# Side chains at a nanobody–EF1B interface

Our starting design is a 122-residue nanobody that lays all three CDR loops across the strands of its target, a protein containing the guanine nucleotide exchange domain of the elongation factor EF1B beta/delta subunit.

Target: MFGSDDEDDDEAARVREERLAEYRKKKEAKPKVVAKSVVTLDVKPWDDETDMAALEKEVRGIEKDGLVWGASKLVTVGFGIKKLQINLVVEDDKISLDELQEQIQEFEDYVQSTDVAAMQKL

Starting binder: EVQLLESGGGEVQPGGSLRLSCAASGFTLPIQFMSWYRQAPGKQREWVSVISSIGGTSYAESVKGRFTISRDNAKNTLYLQMSSLRAEDTAVYYCTSVTISDGWFTEPNVYWGQGTLVTVKP

Here is the predicted structure of the unmutated complex.
Amino acid sequence: MFGSDDEDDDEAARVREERLAEYRKKKEAKPKVVAKSVVTLDVKPWDDETDMAALEKEVRGIEKDGLVWGASKLVTVGFGIKKLQINLVVEDDKISLDELQEQIQEFEDYVQSTDVAAMQKL
Amino acid sequence: EVQLLESGGGEVQPGGSLRLSCAASGFTLPIQFMSWYRQAPGKQREWVSVISSIGGTSYAESVKGRFTISRDNAKNTLYLQMSSLRAEDTAVYYCTSVTISDGWFTEPNVYWGQGTLVTVKP
């Protein structure tokens, strides 16, 4: 055995053992440590006359433990209407996306609907 | 090519302090979120902290009040100031970044660094 292979083998063995331990824990135990997810929400106004800056201010005014708002942009959806596309990171066990969407939809003067445009666990 | 390079790890006594850095290079999209994760020997990888491009932060309960996350958007560099270190903080610390693609579909992409070892000696 060459020395580089011994060092690589030892390090690779440690990594492999770590991966196997993680896999076995997944198969044996209940779901483990709660993950974070990155989410992009689409927030759609009623019409082209909706004050999108006020809409964004209301959405960002929602403060919850486990919620971090990111950057946003306005995306054209047609007929002069733009949607708010806003990024966030959520702690999965503290933030229900369904409840967050319901809370956003309570801004009835501004918000017609919301959708999860993208989501990925971190 | 996208790269995240952690540095600043080392050995420290209980109660000590360390500052971790993560240099991000090769990104063509804005980095929406940057995070620290850690993995202790024999344990699952766990989230430590996240910061958005607009400065929003969140921390795991186990590190609140002891760790401070920050980022320099101009340098694309992430920092973790760790203080009041404890034996349970011993782990490999990983930098992550999230970009969110634009266009026809919105897709988060998560990138990981190689890690930097922090050891808190008794």

Numbering is sequential along each chain, not by an antibody scheme. Binder F33 rests on target V38, G70, N87, L88 and V89. CDR2 lies beside target W69 and G70, CDR3 reaches from target K73 to L122, and framework W47 leans on target K36. All structures and binding outcomes here are computed predictions, not measurements. Each variant is compared with the baseline, the best design so far.

## CDR2 and the target's V68–G70 strand

Is S52D predicted to weaken or strengthen binding?

Result: It weakens predicted binding greatly. Binder S52 hydrogen-bonds to the backbone of target W69. With aspartate, the complex cannot be placed reliably, so we can only infer that this spot needs a small hydroxyl.

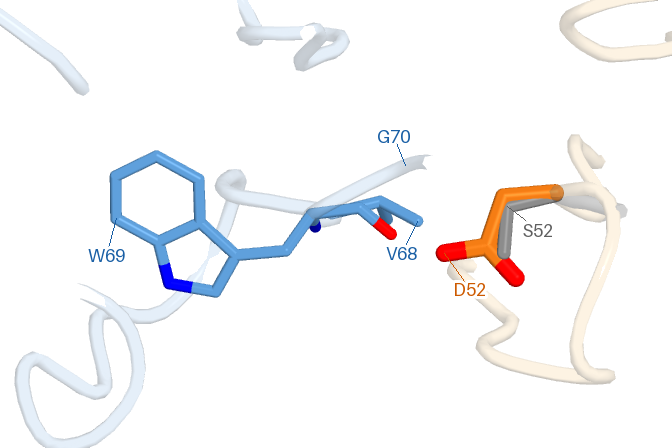
S52D overlaid on the earlier pose near target V68, W69 and G70, with the old side chain gray, the new orange and target residues blue. Each close-up shows one of several predicted models, with close polar atoms joined by dashes; the discussion ignores those that don't recur across predictions.

Does I54N sacrifice predicted binding strength?

Result: Yes, it does. Binder I54 packs against target G70, whereas asparagine hydrogen-bonds to that residue's backbone. The bond apparently fails to repay the lost packing.

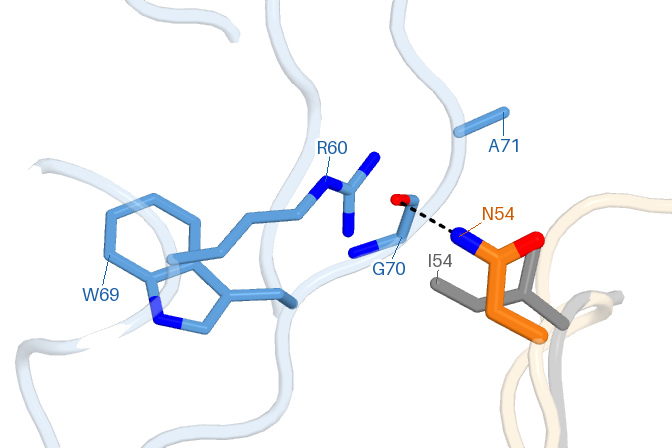
I54N beside target R60, W69, G70 and A71.

Should we expect the S58Q variant to bind worse than the baseline?

Result: Yes, worse. Binder S58 grazes target K36 and V68. Glutamine settles against target G66 and V68, but the binder moves, which may offset the added contact.

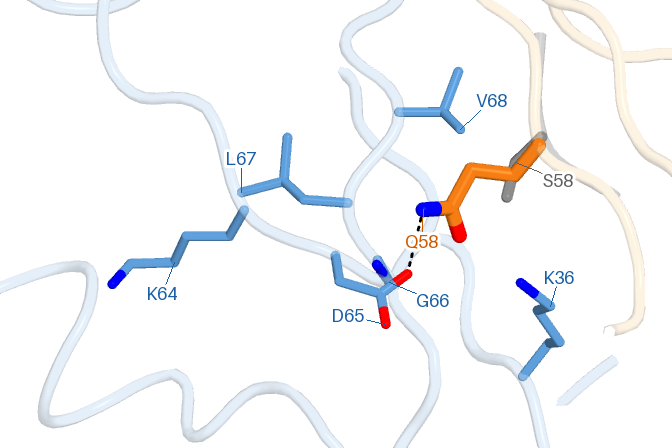
S58Q near target K36, G66 and V68.

## CDR3 over target V38

Would the V98Y variant be predicted to bind less well?

Result: Yes, far less well. Both side chains lie against target V38, but with tyrosine the pose changes, and binder I100, P108 and V110 lose their packing on target N87, V38 and L122, respectively. The ring is probably too bulky.

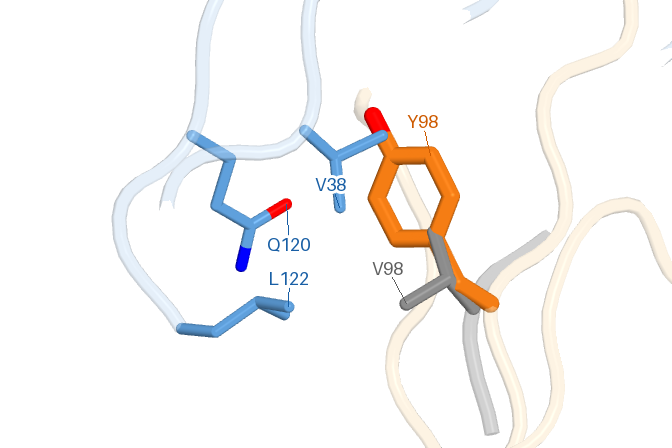
V98Y with target V38, Q120 and L122.

Does P108A weaken or strengthen modelled binding?

Result: Neither; it is about steady, and we keep proline. Alanine only brushes target V38 and Q120, which proline covers, and binder V110 leaves target L122. These contacts seem to have some slack.

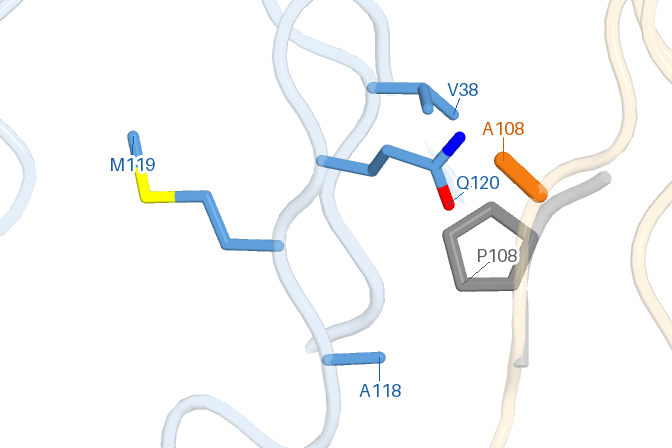
P108A near target V38, A118 and Q120.

## CDR2 beside target W69 and G70

Does I54E cost any computed affinity?

Result: No, it is roughly preserved, and isoleucine stays. Although the binder shifts, glutamate still packs against target G70, perhaps through its methylene groups. Given the asparagine result, packing may matter more here than being nonpolar.

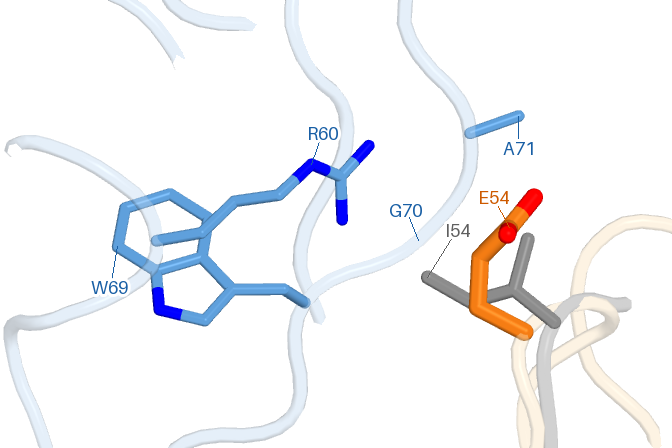
I54E beside target R60, W69, G70 and A71.

Should the S52N variant fall below the baseline in predicted binding?

Result: Yes, far below. No dependable pose emerges to show what replaces serine's bond to target W69. Since neutral asparagine fares like aspartate, size or geometry is a likelier cause than charge alone.

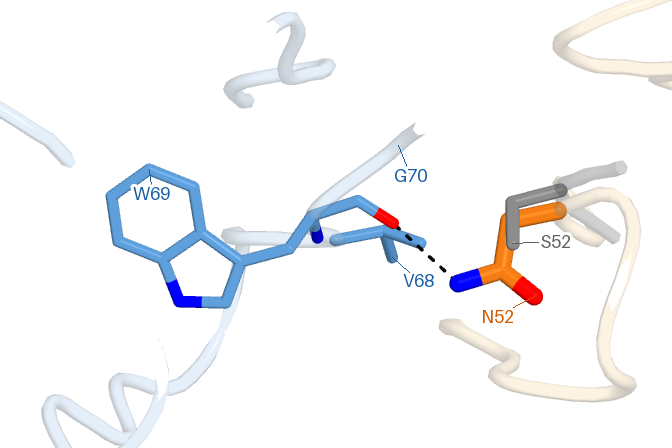
S52N with target V68, W69 and G70.

## CDR3 near target T40, K73 and N87

Would we expect the T106E variant to bind less well?

Result: Yes, less well. Binder T106 sits against target T40 and A118, while glutamate, in an altered pose, merely skims A118. A long, charged side chain seems a poor match for this patch.

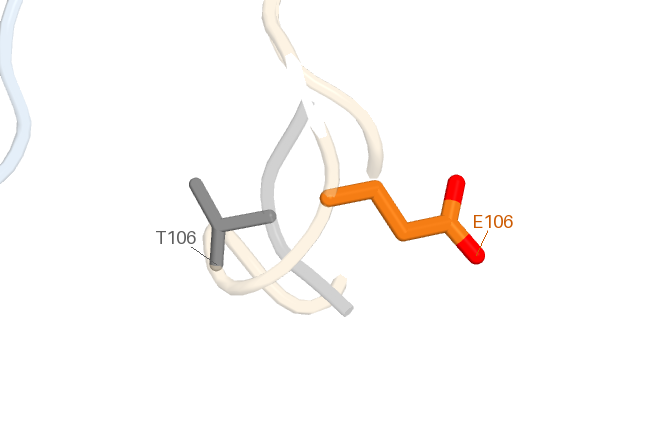
T106E, with the old binder overlaid on the new pose.

Does I100V weaken or strengthen predicted binding?

Result: It weakens it sharply. Binder I100 presses on target N87, which valine, one carbon smaller, scarcely reaches. Binder F105 gains packing on target Q85, apparently too little to compensate.

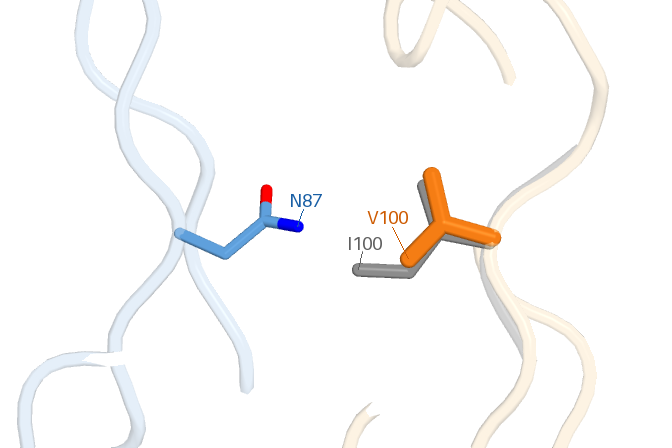
I100V at target N87, with the old binder overlaid on the new pose.

Does D102Y sacrifice modelled binding strength?

Result: No, it improves greatly, and this variant becomes the baseline. Aspartate's salt bridge to target K73 gives way to a tyrosine that packs against S72 and K73 and hydrogen-bonds to N87. Elsewhere, binder Q32 bonds to the backbone of target A71, the backbone of binder G103 bonds to target Q85, and binder W47 meets target V34. This network plausibly outweighs one charge pair.

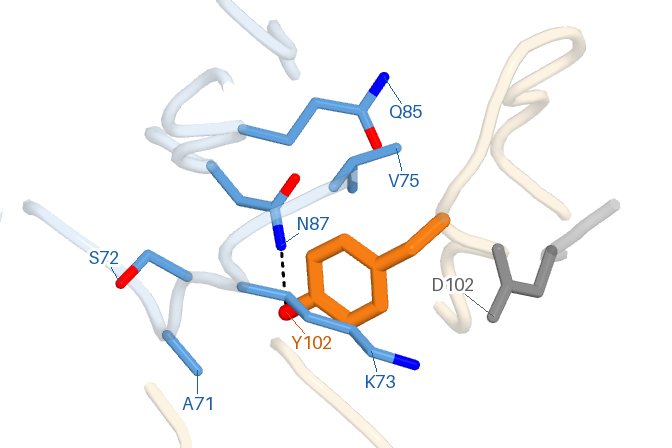
D102Y among target S72, K73, Q85 and N87.

Would the T106I variant be expected to bind less well than this baseline?

Result: No, about as well, so threonine remains. Threonine now contacts target T40 and A117; isoleucine contacts T40, Q85 and A118, and binder P108 also gains A118. Unlike glutamate, both beta-branched residues hold target T40, which may be enough.

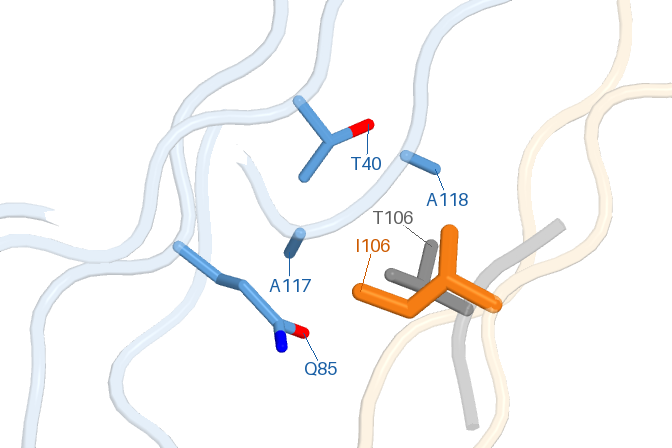
T106I with target T40, Q85, A117 and A118.

## CDR1 and CDR2 along the target's G66–A71 stretch

Is I54R expected to weaken or strengthen binding?

Result: It weakens predicted binding severely. Binder I54 lies on target G70 and A71. Arginine lies instead against target R60, bringing two positive charges together, and binder Q32 loses its bond to target A71. Repulsion and lost packing probably both contribute.

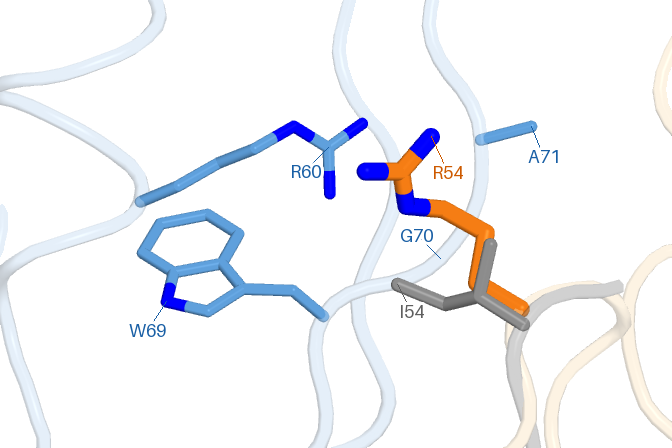
I54R beside target R60, W69, G70 and A71.

Does F33V give up predicted affinity?

Result: Yes, a great deal. Binder F33 spans target V38, W69, G70, N87, L88 and V89, while valine keeps only V38 and V89. Binder Q32 also loses target A71, and P108 loses target V38, though V110 gains target Q120. The broad ring appears to anchor its surroundings.

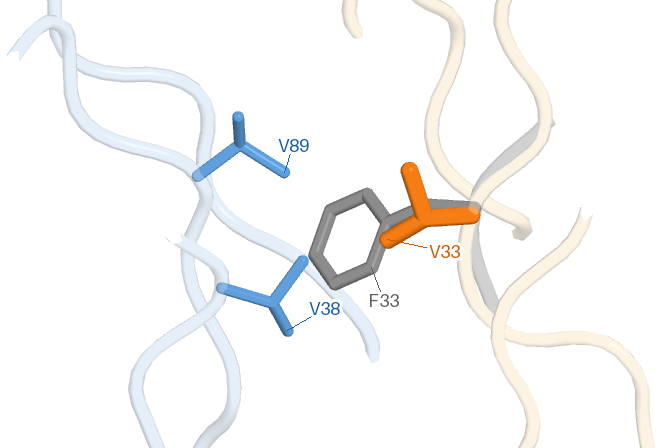
F33V at target V38 and V89, with the old binder overlaid on the new pose.

Should we expect S58Q, made on the Y102 baseline, to worsen binding?

Result: No, predicted binding improves, and the swap is carried forward. Where serine hardly reaches target K36 and V68, glutamine now hydrogen-bonds to K36 and E91 and rests on G66. Only D102Y distinguishes this from the earlier S58Q variant, so tyrosine may seat the binder where the amide can find partners.

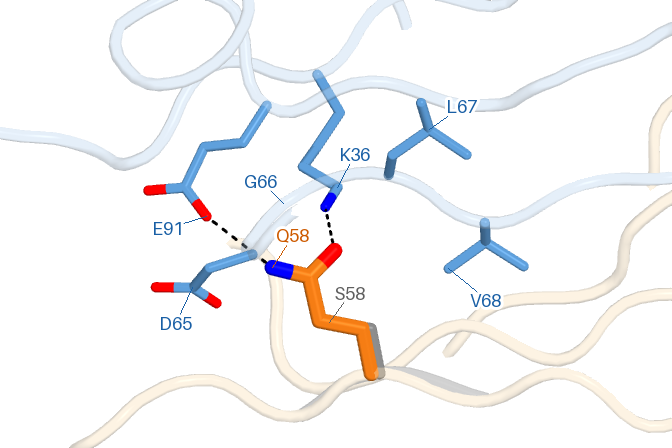
S58Q near target K36, G66, V68 and E91.

Would the Q32D variant be predicted to bind less well?

Result: No, better, and it becomes the baseline. Aspartate keeps glutamine's bond to the backbone of target A71, adds one to N87, and packs against G70 and A71. Binder I54 gains packing on target W69, and Y102 on target N87. The shorter side chain may allow a closer fit.

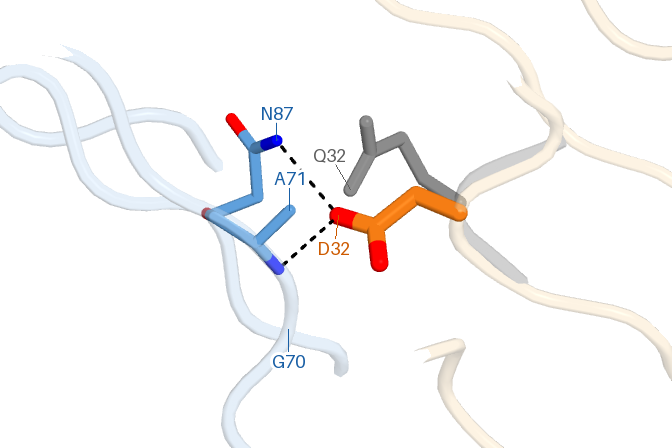
Q32D with target G70, A71 and N87.

Does T57L weaken or strengthen computed binding?

Result: Neither; it holds about level, and threonine stays. Both side chains make only glancing contact with target V68, so this position probably contributes little.

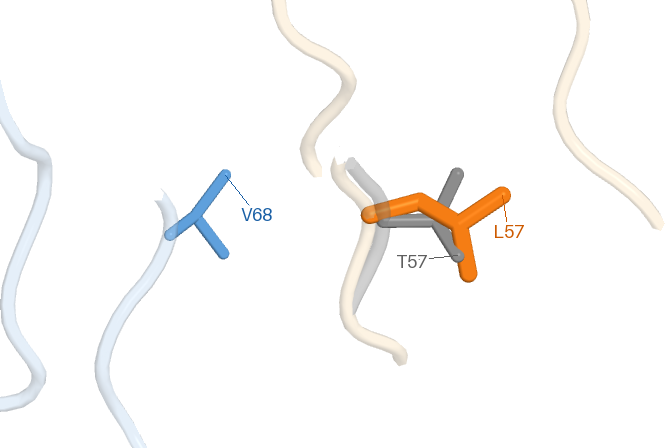
T57L near target V68.

## The whole interface

The best design carries Q32D, S58Q and D102Y, and is predicted to bind far better than the start, with a confidently modelled interface.

Final binder: EVQLLESGGGEVQPGGSLRLSCAASGFTLPIDFMSWYRQAPGKQREWVSVISSIGGTQYAESVKGRFTISRDNAKNTLYLQMSSLRAEDTAVYYCTSVTISYGWFTEPNVYWGQGTLVTVKP

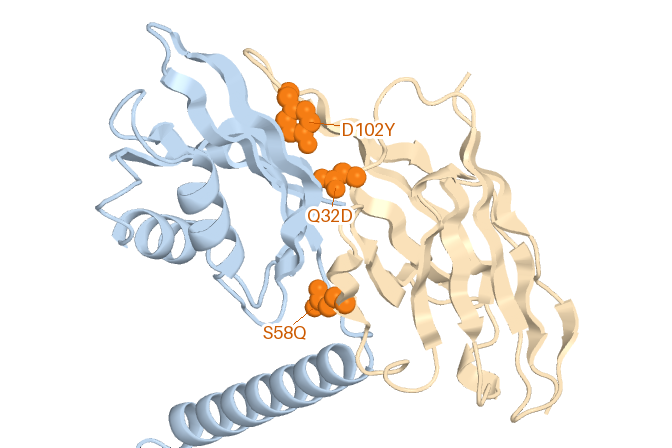
The final complex, with the target pale blue, the binder pale orange and the swapped side chains D32, Q58 and Y102 as orange spheres.

So what does this target want? The predictions favor closely fitted packing on its strands: a broad ring at binder position 33, compact valine at 98, and isoleucine's full reach at 100. Around these they favor well-placed hydrogen bonds, from serine at 52, tyrosine at 102, aspartate at 32 and, with that tyrosine present, glutamine at 58. Binder position 54 does best with side chains that pack on target G70, and 106 with beta-branched ones on target T40. Positions 57 and 108 tolerate the swaps tried.

The predictions disfavor shrinking binder residues 33 or 100, tyrosine's bulk at 98, aspartate or asparagine at 52, and glutamate at 106. At 54 they disfavor asparagine and, more strongly, a positive charge facing target R60.